# Editing a minibinder against a Bacillaceae minor capsid protein

The target is a minor capsid protein from Bacillaceae.

Target sequence: MTISQIIHSLLTSDSELVNLVGYTPKNKRISAMIPNDREDYPYIVFETFSYEAGEVDTYRCDIRIVSKNVVEMEKIAKRVIDLLHFRAKDKPFSVNNTAIYHAKHIGGGVLYVDDLNVYEQLLIFHVKVKEMI

Starting binder: NDDRRRRRRRRIKRIFRNAVRRILFLFGIFVREVRFVIREARKNAGNGDDPEPIENAFRQLAQIFRIYVYQVMRVLKRVVRRIRRQ

Here is the predicted structure of the unmutated complex.
């Protein structure tokens, strides 16, 4: 299972985040797609980049939240961080034979896109993944 | 006619301005990632848990640079596409 599929599953499995975004399988408001010029706000688009690793794969996961409402965007961002940022007690998130063993929110920022009148918040995570046999 | 042409120019200027802002934003992230990798490498070298802390840091820095270039190139491609639609 790819890292993008695991991240998508993690984000869409949470009813609070699903409700905040208004995600349905049909509207794809949470997607692992290269950003397009969507107008159905709010939405989440994420990208994953492989950092090289040996027995445990490390990825950079860039999660971008787009909204016309800064308060809405901040609520979505807080929930995403709560879901992904691991504490010492947190269990791995597993789908099939693949697990996220650790994920850390390391930074990001907010941009206002004045030609679209939207806010974009970028959240950057370092994610460690192990395939289980 | 003149109003339409002025509106088109304003839209193009905004597209360009937003691209510059995004590239600068991405550069800020790049710098923070570089500082993070260096800080972790110094910490790991002192612990001795990482047998090759300098090589691992260099590998991570190279990847951070590749990501930044990729993201910048994508911004530029999007600018060209958006301007052609104006």
């Amino acid at each position: 299972m790819t890292i993008s599929q695991i991240i998508h599953s993690l984000l869409t499995s949470d009813s609070e985040l699903v409700n905040l975004v208004g995600y349905t399988p049909k509207n794809k408001r949470i997607s692992a797609m290269i950003p397009n010029d969507r107008e159905d706000y709010p939405y989440i688009v994420f990208e994953t980049f492989s950092y090289e690793a040996g027995e445990v794969d490390t990825y950079r996961c860039d999660i971008r939240i787009v909204s016309k409402n800064v308060v809405e965007m901040e609520k979505i961002a807080k929930r995403v961080i709560d879901l992904l940022h691991f504490r010492a007690k947190d269990k791995p998130f597993s789908v099939n034979n693949t697990a996220i063993y650790h994920a850390k929110h390391i930074g990001g920022g907010v941009l206002y896109v004045d030609d679209l009148n939207v806010y974009e918040q970028l959240l950057i995570f370092h994610v460690k993944v192990k395939e289980m046999i | 006619n003149d109003d339409r042409r002025r509106r088109r120019r304003r839209r193009i200027k905004r597209i360009f301005r937003n691209a510059v802002r995004r590239i600068l934003f991405l550069f800020g992230i790049f710098v923070r990632e570089v500082r993070f990798v260096i800080r972790e490498a110094r910490k790991n070298a002192g612990n001795g848990d990482d047998p090759e802390p300098i090589e691992n840091a260099f590998r991570q820095l190279a990847q951070i640079f590749r990501i930044y270039v990729y993201q910048v190139m994508r911004v530029l491609k999007r600018v060209v596409r958006r301007i052609r639609r104006q």

All complexes described here are computed models, and every binding outcome is a prediction rather than a measurement.

## Helix 2 and its neighbors

Trial 1. Adding I64→L to the binder should leave predicted binding about the same. Leucine lies against target Y51 from helix 2, as isoleucine does, although binder I67 loses its own contact with that ring. The two similar side chains appear interchangeable here, and the starting design remains the incumbent.

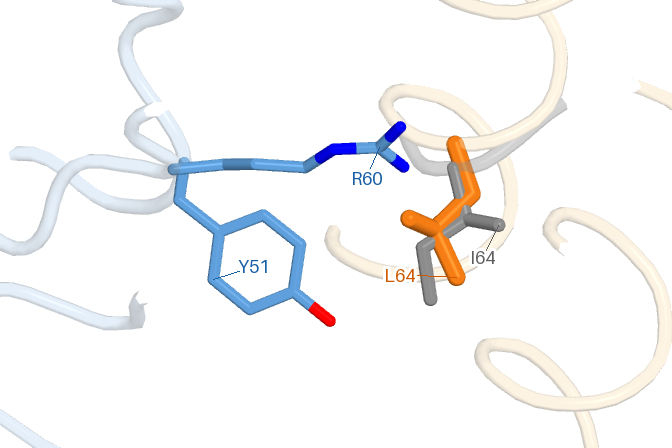
I64→L beside target Y51 and R60, with the old side chain gray, the new one orange and target residues blue. Here and below, any dashes link polar atoms that lie close in one sampled model; a bond that most other predictions lack is treated as absent in the text.

Trial 2. With I15→T + R22→K + I67→Y + R74→K, the binder's hold is predicted to loosen sharply. T15 gives up a marginal contact with target D115. K22 and K74 keep their salt bridges to target E120 and E47, but K22 leaves target L111. Y67 trades packing on target Y51 for a hydrogen bond to target D62, while binder R17 and N18 both release target D114. No single edit can be blamed, and none is kept.

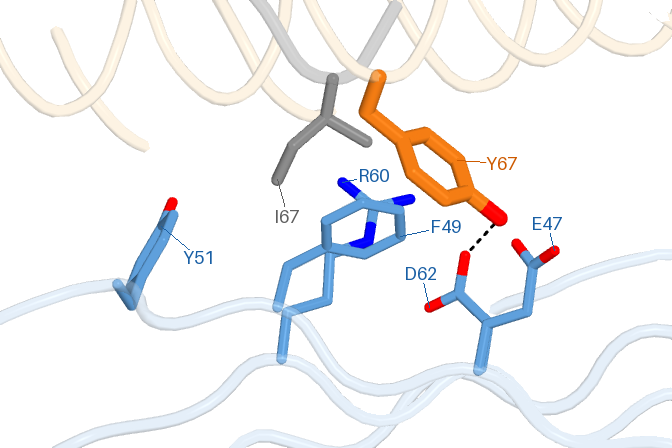
I67→Y among target E47, F49, Y51, R60 and D62.

Trial 3. With R82→H in place, the binder plausibly binds about as well as the incumbent in the model. Histidine drops the salt bridge from the end of helix 2 to target D115. Binder R14 forms one to the same aspartate, which may compensate. The incumbent stands.

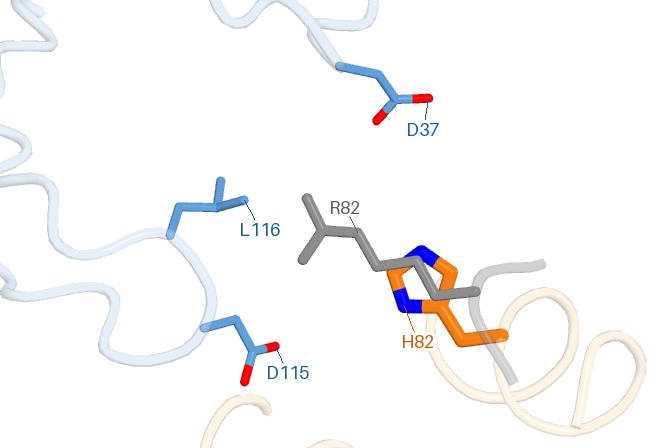
R82→H near target D37, D115 and L116.

Trial 4. Adding I64→S should make predicted binding tighter. The small, polar serine gives up isoleucine's packing against target Y51 and makes no lasting contact itself. Elsewhere, binder E33 gains a salt bridge to target R60, and binder I29 and F36 reach target G108 and K104, although binder R85 releases target D37. Since leucine brings no gain here, removing bulk may let the helices settle differently on the target. This design becomes the incumbent.

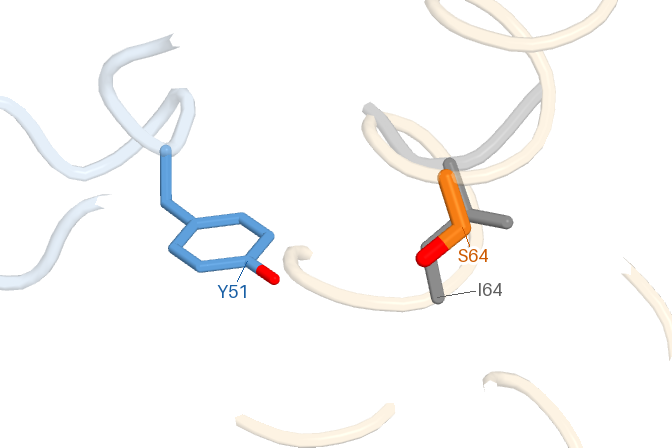
I64→S next to target Y51.

## Helix 1 at the D114–D115 loop

Trial 5. Provided N18→S is the only edit, the predicted hold is about unchanged. The shorter serine loses asparagine's hydrogen bonds to target D114 and D115, and binder R17 also lets go of D114. These polar contacts appear dispensable, perhaps because water can satisfy the aspartates instead. N18 stays.

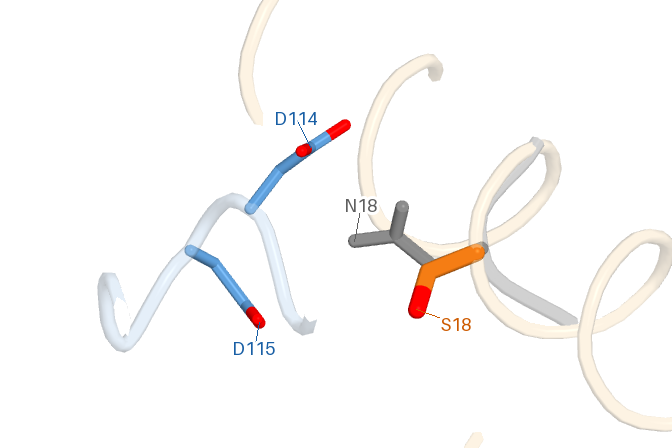
N18→S facing target D114 and D115.

Trial 6. With R14→Y + R21→Q + R22→E + F36→M in place, the modeled binder plausibly binds worse. Y14 and Q21 forfeit salt bridges to target D115 and D114, and E22 switches partners from target E120 to target R64. M36 keeps target I106 and H126 but leaves K104. Removing so much positive charge near acidic residues may be costly, though the edits cannot be separated. The set is dropped.

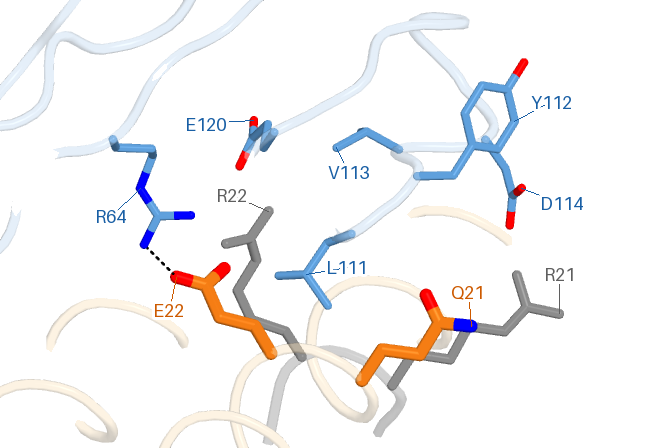
R22→E and R21→Q near target R64, L111, D114 and E120.

Trial 7. Adding R21→N should make little difference to predicted binding. The neutral asparagine loses the salt bridge to target D114 and only grazes target L111. That bridge alone therefore seems an unlikely explanation for trial 6. The incumbent keeps R21.

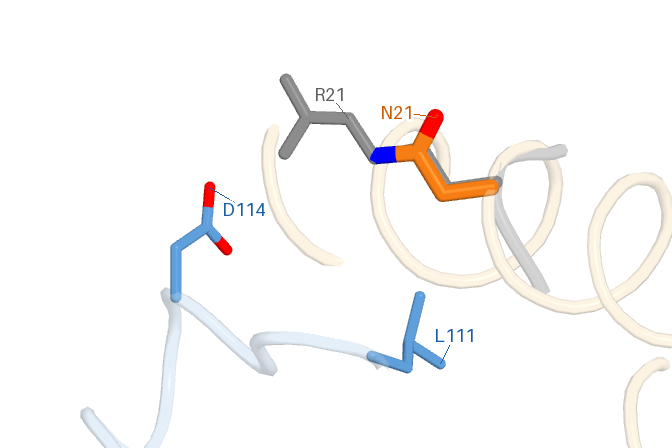
R21→N near target L111 and D114.

## The flanks of the binding face

Trial 8. With N18→S + F36→E + R66→E + Y70→M, the hold is expected to loosen. S18 again forgoes the hydrogen bonds to the target's acidic loop. E36 pairs with target K104 but leaves H126, and M70 keeps target F49 while losing the hydrogen bond to E47. Binder position 66 has no regular partner either way. N18→S is neutral alone, so the other edits or their combination probably account for the loss. None carries forward.

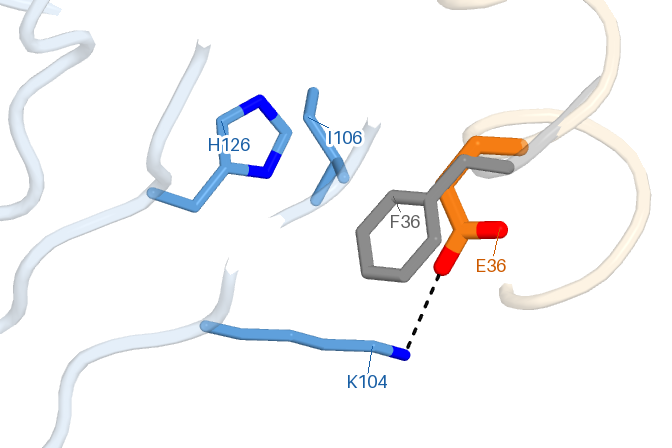
F36→E beside target K104, I106 and H126.

Trial 9. With E52→K in place, the binder plausibly retains its predicted affinity. Neither side chain engages the target from this helix 2 position, which likely explains why reversing the charge matters so little. The incumbent is unchanged.

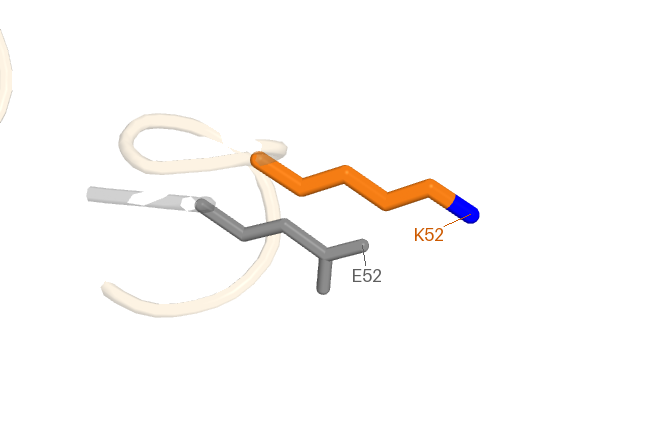
E52→K, with no target residue close enough to draw.

Trial 10. Adding Y70→W should leave modeled binding much as it is. Tryptophan loses tyrosine's hydrogen bond to target E47 but lies against both E47 and F49. A broad aromatic surface may serve as well as the hydroxyl's specific bond. Y70 is retained.

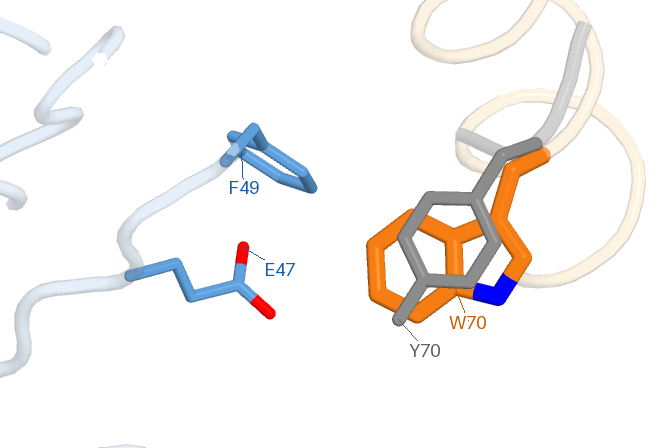
Y70→W against target E47 and F49.

Trial 11. Given R14→H + I29→H + Q60→A + I67→N, the predicted hold loosens greatly. The model cannot place this binder reliably, so its contacts are unknown. In the incumbent, R14 pairs with target D115, I29 covers target G108 and I124, Q60 rests on target Y51, and I67 meets target F49 and R60. Making both isoleucines polar is a possible cause, but this trial does not isolate it. The incumbent stands.

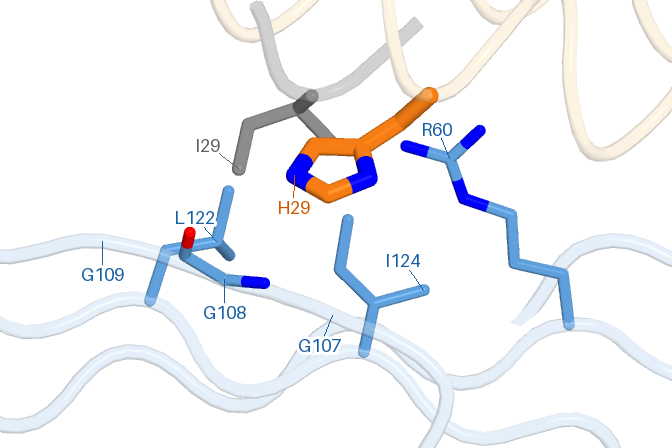
I29→H near target R60, G108, L122 and I124.

Trial 12. With R82→A in place, predicted binding is plausibly no different. Alanine, like histidine before it, abandons the salt bridge to target D115. Both results suggest that this peripheral pair contributes little. R82 remains.

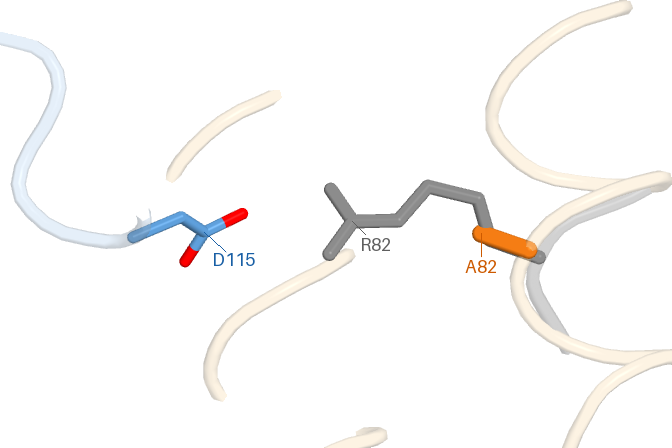
R82→A near target D115.

## The nonpolar face of the target's strands

Trial 13. Adding F25→E should make predicted binding much weaker. From helix 1, phenylalanine covers target G109, V110, L111 and L122, whereas glutamate reaches only G109 and L111. A carboxylate here probably sheds water without finding a compensating charge, and it covers less of the patch. The edit is discarded.

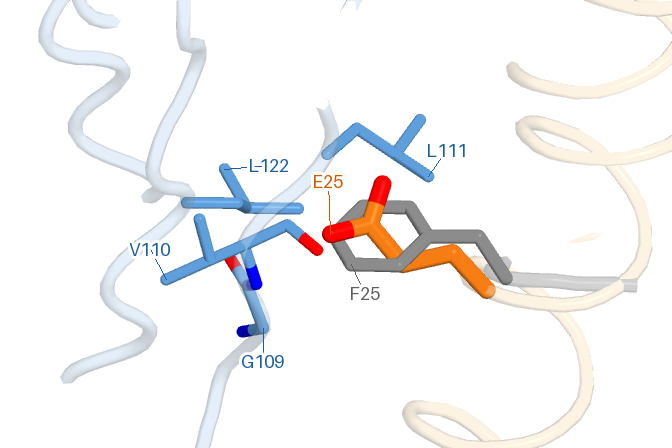
F25→E over target G109, V110, L111 and L122.

Trial 14. Once I67→R is present, the hold is predicted to loosen severely. Isoleucine fits against target F49 and R60. Arginine keeps F49 but brings its positive charge close to R60, and binder I29, R32 and E33 lose packing along target I106–G108. Repulsion and poorer fit are likely causes. The incumbent keeps I67.

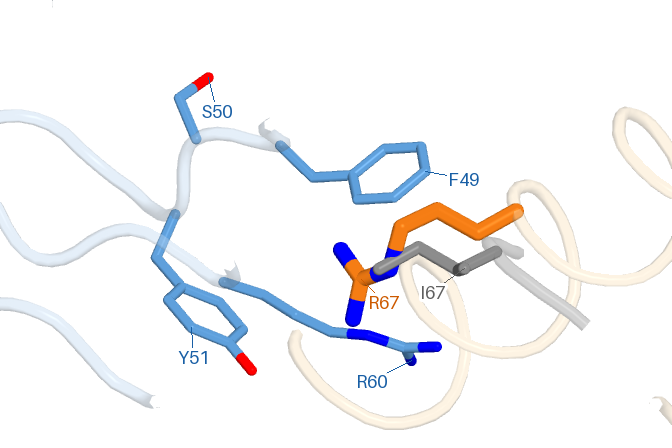
I67→R among target F49, S50, Y51 and R60.

Trial 15. With R14→K + F25→L + I29→G + F36→E in place, the binder plausibly binds better in the model. K14 still touches target D115, without the salt bridge. L25 preserves phenylalanine's coverage of the nonpolar patch, while G29 leaves target G108 and scarcely reaches I124. E36 keeps the packing against target K104, I106 and H126, and forms a salt bridge to K104 as binder E40 loses its own.

Binder N18 and E33 also gain packing against target V113 and Y51, so smaller side chains may allow helix 1 to seat more closely. No edit earns individual credit, and F36→E also appears in the predicted loss of trial 8. The whole set enters the incumbent, joining S64.

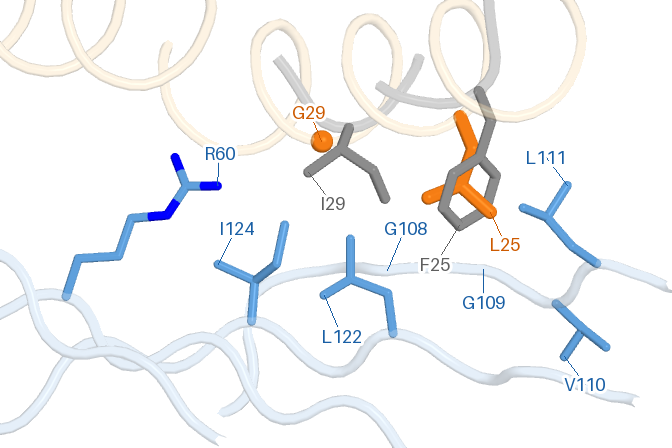
F25→L and I29→G over target G108–L111, L122 and I124.

Trial 16. Adding R22→V + E36→Y + R59→F + Q60→L should make predicted binding weaker. V22 loses the salt bridge to target E120 and most of its contact with L111. Y36 keeps glutamate's packing but cannot form its salt bridge to target K104. F59 spreads across target E52–G54 and L60 stays on target Y51, while binder Q63 loses its hydrogen bond to the backbone of target S50. The added nonpolar surface may not repay these losses. The set is not adopted.

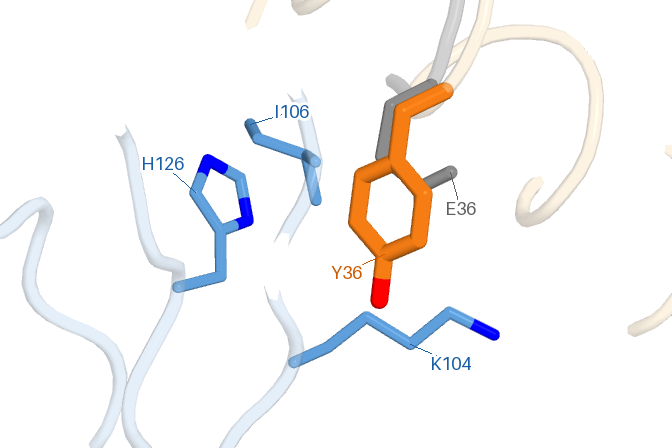
E36→Y beside target K104, I106 and H126.

Trial 17. With L25→S, the hold is expected to loosen. Serine makes no sustained contact with the target G109, V110, L111 and L122 patch that leucine covers. Together with trial 13, this suggests that the position needs a sizable nonpolar side chain. L25 stays.

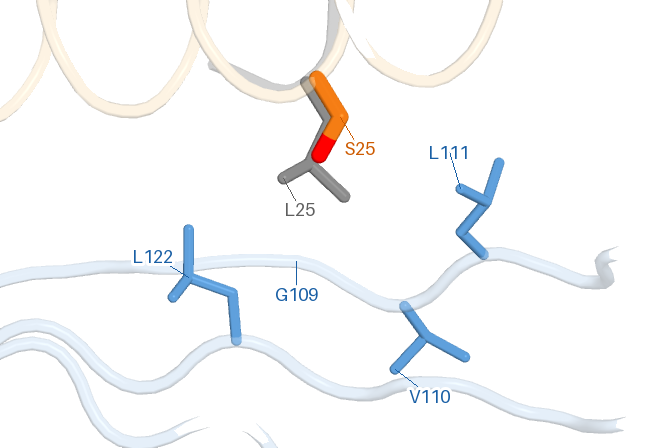
L25→S over target G109, V110, L111 and L122.

## The whole interface

The best design is the incumbent from trial 15, which carries R14→K + F25→L + I29→G + F36→E + I64→S. It is predicted to bind better than the starting design, and its interface is modeled with confidence.

Final binder: NDDRRRRRRRRIKKIFRNAVRRILLLFGGFVREVREVIREARKNAGNGDDPEPIENAFRQLAQSFRIYVYQVMRVLKRVVRRIRRQ

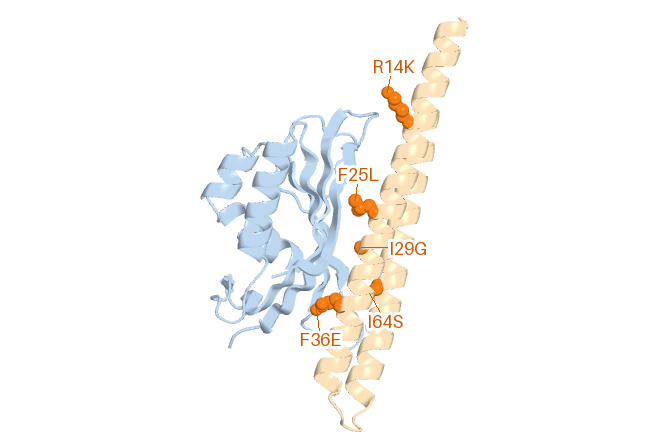
The final complex, with the target pale blue, the binder pale orange and side chains that differ from the start as orange spheres.

The predictions most clearly favor nonpolar side chains at two binder positions: leucine or phenylalanine at 25, over target G109–L111 and L122, and isoleucine at 67, against target F49 and R60. They disfavor glutamate or serine at 25 and arginine at 67. Extra bulk is not always favored, since serine outperforms isoleucine and leucine at binder position 64, and the best design has glycine at 29.

Around this core, the favored design matches charges, pairing binder R22 with target E120, binder E33 with target R60, binder E36 with target K104 and binder R74 with target E47. None of these pairs is tested alone, although every set that replaces R22 fares worse. Binder position 70 accepts tyrosine or tryptophan against target F49. The contacts from binder 18, 21 and 82 to the target's D114–D115 loop can each be given up at little predicted cost, so the predictions favor securing the nonpolar core first.